The target is a DUF2283 domain-containing protein.

Target sequence: MRRDYFELDVTNVDWVENDGDPSKPNVVIEFTGAAAELEERLTDRSGNLLDESEVDAALRLTDDLDDPDAGGVVAVTNRITGEFVLELNEDADDVLKFVRAARRYGEATGDDGRYRVEIRVDGEELAVYEKATFLVYSEDGDLLRSHSLIPSGIEL

Starting minibinder: SAFQRLVRYLSAETGLPEIEVRFEIIFELGLKEELKEAFEVFERRGRLEEYYEYALERFREAQR

Here is the predicted structure of the unmutated complex.
């Protein structure tokens, strides 16, 4: 699937800077390509939709964060197989702002689900996930913990 | 799955959380494909213990 067939939009993040009531940050990923191709990647071998415990989300930067126009690739992956469900290009600042909002939301509310991901095809909702972890990696492949959303708890 | 077992093994050996292991494998250029190919070779030859040792060495090299 081509990266330019995906568009990402983030909502419910402005409250962090505007002294508003906490709202769960939301990511909408719209796919404008062949629906069957994305549906296949979002299903297991039995044809069941992957659930939120079976997907991971991350950003891999393609530029140094010192670059004011730094970009990256947002990835949603199948946790079971390690295969990509989708990849899309996005501005690093937009993703990092979303991660900060999700972190603040979790701190303010104690909600286990810290952000929501909607995956849509041709305007129709295909999948919705509530997630708590979002990892950010440098261009060189190093985990940037200070820019990541990592829940405290039973994980090491 | 073979991927899940590999991730579990590497997590146990390195102390990294499984999600970090998954993305280290996925984001390192060529590593996921290399380890998939190696698994098939070692499995076909009945040498899976050697596969896990090989995979650990490759994983640690990739982290440097």
């Amino acid at each position: 699937m081509r990266r330019d067939y995906f568009e990402l939009d983030v909502t419910n993040v402005d409250w962090v800077e505007n002294d508003g009531d906490p709202s769960k940050p939301n990511v909408v990923i719209e796919f404008t390509g062949a629906a069957a191709e994305l549906e296949e990647r979002l299903t297991d071998r039995s044809g069941n939709l992957l659930d939120e415990s079976e997907v991971d989300a991350a950003l891999r930067l393609t530029d140094d964060l010192d670059d004011p126009d730094a970009g990256g690739v947002v990835a949603v992956t199948n946790r079971i197989t390690g295969e990509f469900v989708l990849e899309l290009n996005e501005d690093a600042d937009d993703v990092l702002k979303f991660v900060r909002a999700a972190r603040r939301y979790g701190e303010a509310t104690g909600d286990d689900g810290r952000y929501r991901v909607e995956i849509r095809v041709d305007g129709e909702e295909l999948a919705v996930y509530e997630k708590a972890t979002f990892l950010v990696y440098s261009e060189d492949g190093d985990l940037l913990r200070s820019h990541s959303l990592i829940p405290s708890g039973i994980e090491l | 799955s073979a991927f899940q077992r590999l991730v579990r093994y590497l997590s146990a050996e390195t102390g990294l959380p499984e999600i970090e292991v998954r993305f280290e494998i996925i984001f390192e250029l060529g590593l996921k494909e290399e380890l998939k190919e190696a698994f098939e070779v070692f499995e076909r030859r009945g040498r899976l213990e050697e596969y896990y040792e090989y995979a650990l060495e490759r994983f640690r090299e990739a982290q440097r």

All structures and binding effects here come from computed models of the complex, not from measurements.

Round 1. What does F23L/L29P do? In the binder's second helix, F23 rests on target D56, A57, A58 and Y137; loop residue L29 has no steady contact.

Prediction: Binding improves, and this becomes the working design. L23 sits against target A58, L135 and Y137, while P29 grazes R60. Leucine may fit this largely nonpolar patch better, or proline may stiffen the loop.

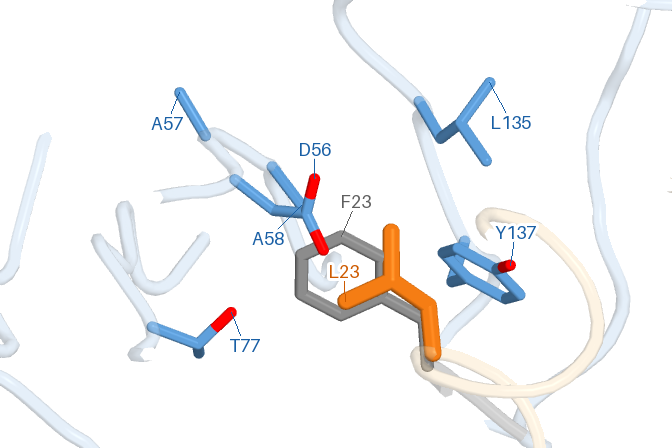
F23L near target A58, L135 and Y137, with the old side chain gray, the new one orange and target residues blue. Dashes in these pictures mark polar contacts in a single prediction; the text counts only contacts that most of the models share.

Round 2. How does Q4N/K32S fare? Q4, in helix 1, touches target I80. K32, in helix 3, hydrogen-bonds to the target's G82 backbone and forms a salt bridge with E83.

Prediction: It scores far below the working design, with no reliable placement on the target, and is dropped. Both side chains are shorter and may fall short of their partners.

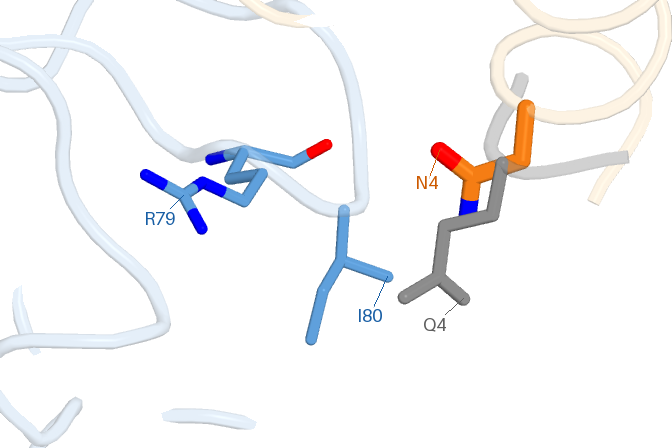
Q4N beside target R79 and I80.

Round 3. What follows from R22A/I26L in helix 2? R22 pairs with target D56 and lies against the like-charged R79; I26 covers target T77, G82 and F84.

Prediction: Binding is about unchanged, and the working design stays. A22 only brushes target R79, L26 loses target F84, and L23 loses target A58. Relief of charge repulsion may offset these losses.

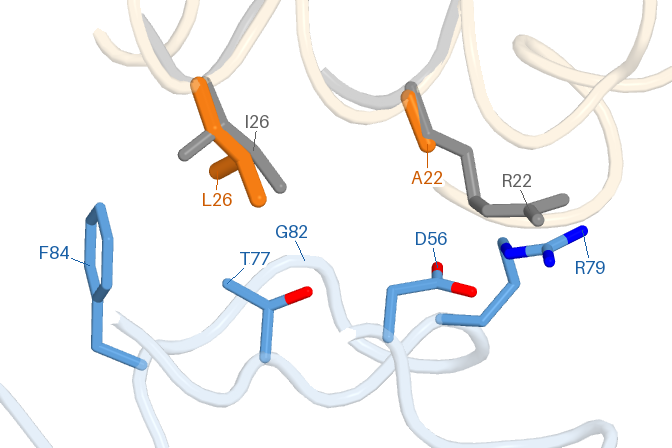
R22A/I26L among target D56, T77, R79, G82 and F84.

Round 4. What about Q4E/P17D? Q4 leans on target I80, and loop residue P17 skims target E155 and L156.

Prediction: The pair greatly impairs binding and is discarded. No dependable complex emerges. An aspartate near target E155 could be repelled, but either change may be responsible.

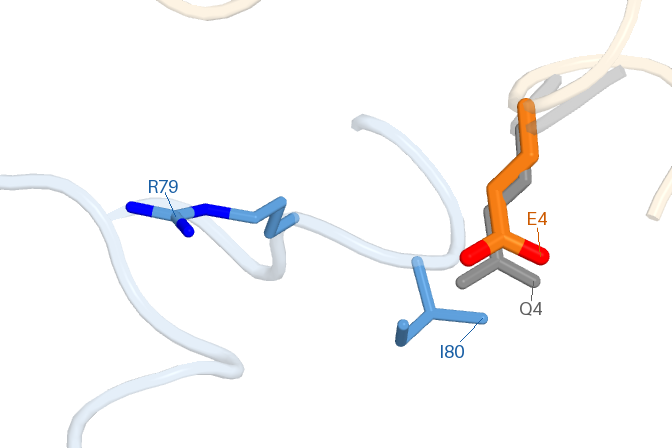
Q4E next to target R79 and I80.

Round 5. Does E24N matter? E24, in helix 2, makes only glancing contact with target Y137 and G141.

Prediction: The variant scores above the working design and replaces it. N24 makes two kinds of hydrogen bond with target Y137, one involving backbone, although L23 loses target A58. The shorter, neutral amide probably suits this spot because it can form those bonds.

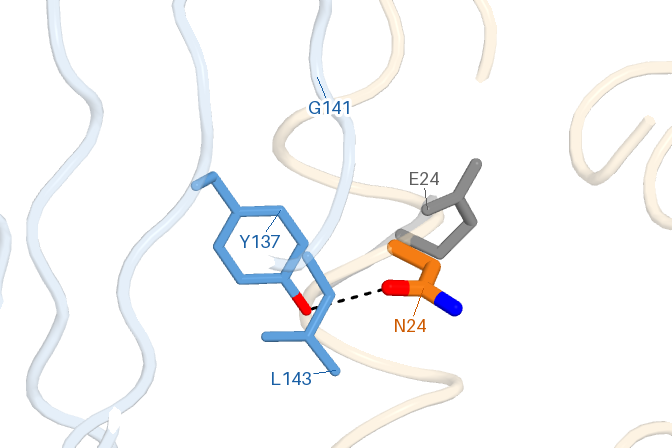
E24N with target Y137, G141 and L143.

Round 6. What is the effect of F3L? In helix 1, F3 lies along the target loop from R79 to G82.

Prediction: Binding is severely impaired, with no convincing bound arrangement, so F3 stays. Leucine is also hydrophobic, which suggests that the ring's size or flat shape matters.

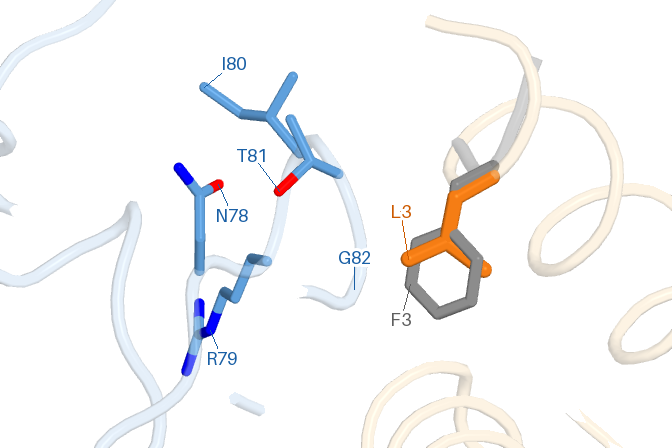
F3L overlaid on the earlier design's pose, by target N78 to G82.

Round 7. Where does S1D/L23M land? The binder's N-terminal S1 hydrogen-bonds to the backbone of target I80; L23 meets target D56, L135 and Y137.

Prediction: It lands far below the working design and is set aside. D1 touches target I80 without the hydrogen bond, while M23 keeps leucine's partners and adds target T77. The missing bond or methionine's flexibility could be the cost.

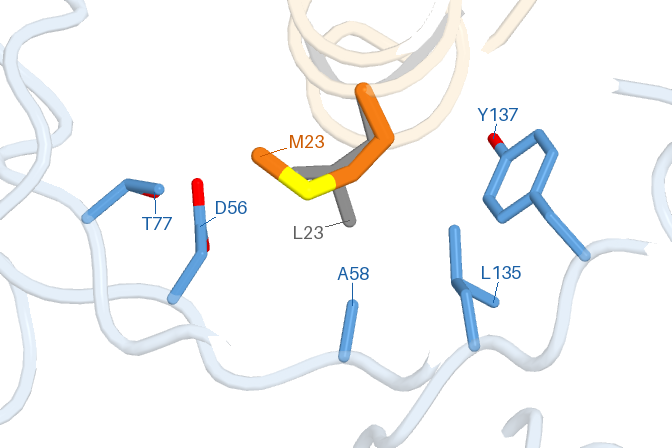
L23M amid target D56, T77, L135 and Y137.

Round 8. What happens with E20T/L23F? In helix 2, E20 touches target L143 and forms a salt bridge with R145, while L23 contacts target D56, L135 and Y137.

Prediction: Binding suffers greatly, and neither change is kept. T20 trades the bridge for a hydrogen bond to target Y137, and F23 regains its original partners. Binder N24 loses a hydrogen bond to Y137, F27 loses contact with it, and I19 leaves target T133. The new residues may disturb the fit around that tyrosine.

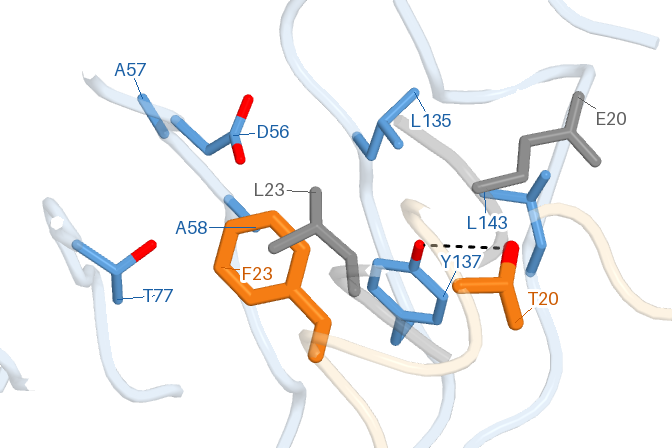
E20T/L23F near target D56, A58, Y137 and L143.

Round 9. How does E20S/F27I compare? E20 pairs with target R145. F27, ending helix 2, nestles against target A58, R60, F84 and Y137.

Prediction: It scores far below the working design, which stands. The model finds no trustworthy pose; losing the salt bridge, the broad ring or both may explain this.

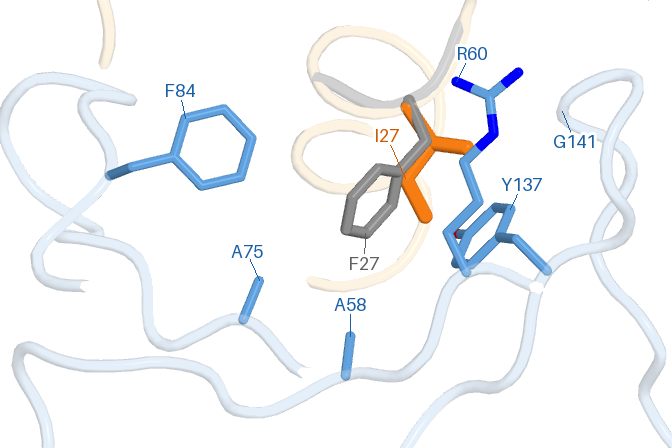
F27I superimposed on the earlier design's pose, with target A58, R60, F84 and Y137.

Round 10. What does I26S/K32E bring? I26 covers target T77, G82 and F84; K32 touches target G82 and pairs with E83.

Prediction: Binding is sharply impaired and the placement is uncertain, so both are dropped. Serine plausibly gives up nonpolar contact, and glutamate may repel target E83.

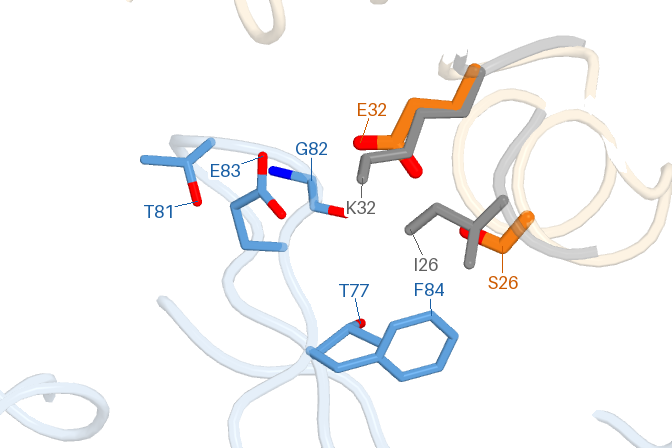
I26S/K32E laid onto the earlier design's pose, near target T77, G82, E83 and F84.

Round 11. And E28K/K32F? Loop residue E28 lightly touches target D140, while K32 contacts target G82 and E83.

Prediction: Together they improve binding and enter the working design. K28 hydrogen-bonds to the target's D140 backbone, touches G141 and forms a salt bridge with D142. F32 keeps target G82 but gives up the E83 bridge. A positive charge likely suits the acidic loop, though neither change is tested alone.

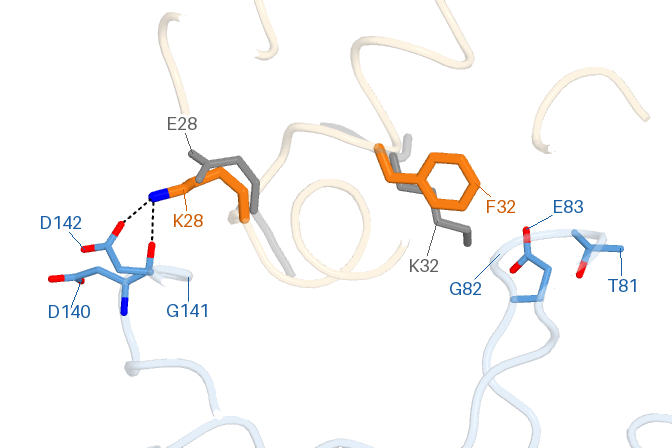
E28K/K32F with target G82, E83 and D140 to D142.

Round 12. Does P29K make a difference? In the binder's loop, P29 now rests on target D140.

Prediction: The two designs score about level, and P29 is retained. K29 finds no steady partner, suggesting that proline's contact adds little and that nearby acids do not guarantee a salt bridge.

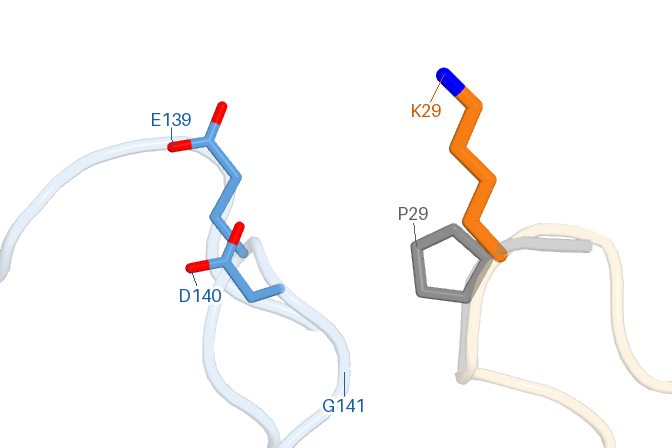
P29K beside target E139, D140 and G141.

Round 13. What comes of F27Y? F27 contacts target A58, R60, A75, F84 and Y137.

Prediction: Binding hardly shifts, and F27 stays. Y27 keeps all those partners except A75; binder F3 gains target R79, and K28 loses target G141. The shared aromatic ring seems to do most of the work.

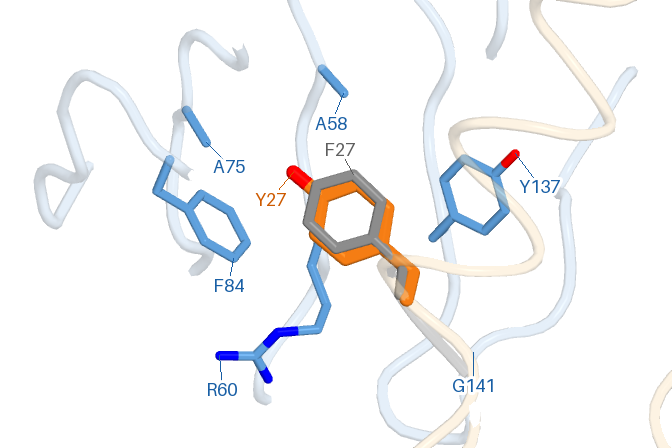
F27Y among target A58, R60, A75, F84 and Y137.

Round 14. How does E18D/R22I turn out? In helix 2, E18 grazes target E155, while R22 forms salt bridges with target D56 and E155 and lies against R79.

Prediction: It falls far below the working design and is discarded. D18 has no steady contact, I22 keeps only target R79, and L23 loses target D56. The lost bridges may matter, but R22A was tolerated in round 3, so the contacts do not settle the cause.

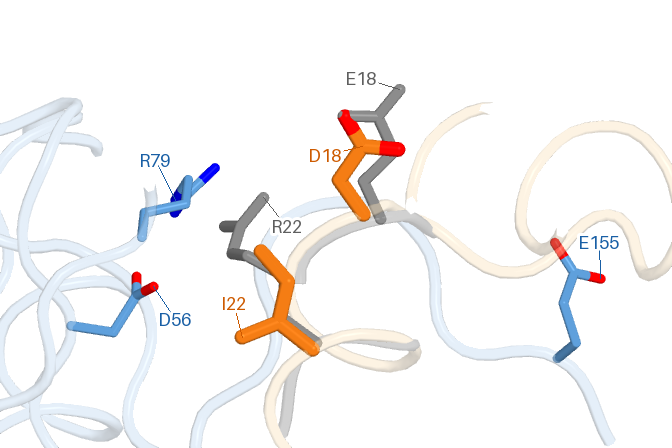
E18D/R22I near target D56, R79 and E155.

Round 15. What results from S1Y/P29R? S1 hydrogen-bonds to the target's I80 backbone, and P29 touches target D140.

Prediction: The pair impairs binding and is not adopted. Neither new residue holds a contact, and K28 loses target G141. Since P29K made little difference, the lost serine bond is the likelier cause.

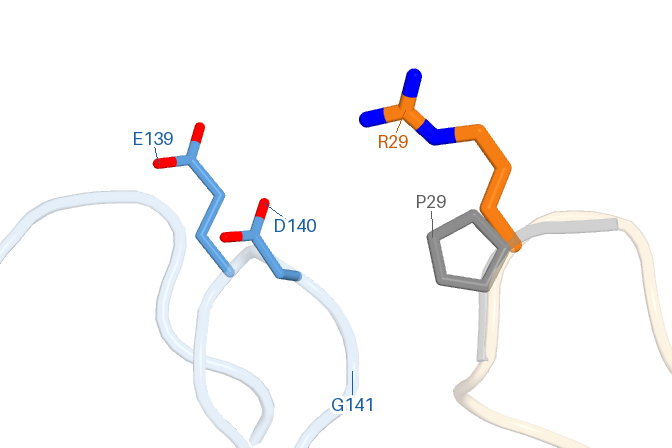
P29R by target E139, D140 and G141.

Round 16. What does F3P/F27L do? F3 lies on target T81 and G82, and F27 on target A58, R60, A75, F84 and Y137.

Prediction: The variant scores far below the working design, has no clear docking position and is dropped. Removing both rings probably costs much nonpolar contact, and proline may also alter the start of helix 1.

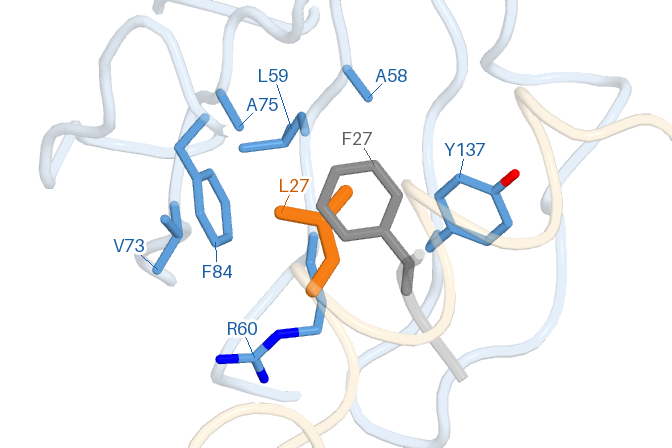
F27L with target A58, R60, A75, F84 and Y137.

The best design carries F23L/E24N/E28K/L29P/K32F. Its interface is modelled confidently, and it is predicted to bind far better than the start.

Final sequence: SAFQRLVRYLSAETGLPEIEVRLNIIFKPGLFEELKEAFEVFERRGRLEEYYEYALERFREAQR

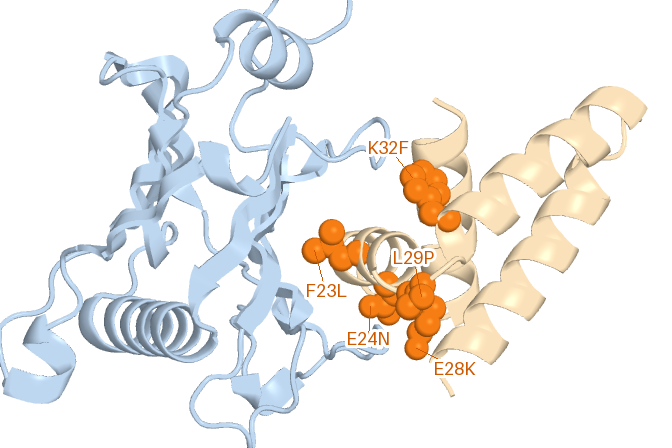
The final complex, with the target pale blue, the binder pale orange and side chains that differ from the start as orange spheres.

Against this target, the predictions favor a binder whose second helix lays nonpolar side chains across the target's strands: leucine at 23, isoleucine or perhaps leucine at 26, and an aromatic ring at 27. In helix 1, they favor phenylalanine at 3 against target T81 and G82, where even leucine fares badly.

Around that core, they favor well-matched polar groups. Binder N24, bonded to target Y137, is the clearest case. Paired changes also point to S1 and Q4 at target I80, E20 opposite target R145, and K28 beside target D140 and D142. Binder position 29 tolerates lysine, and position 32 can do without its salt bridge when phenylalanine comes with K28.

The models argue against removing the rings at 3 and 27. With less certainty, since these changes came in pairs, they also disfavor methionine or phenylalanine at 23, small polar residues at 20 or 26, and serine or an acid at 32.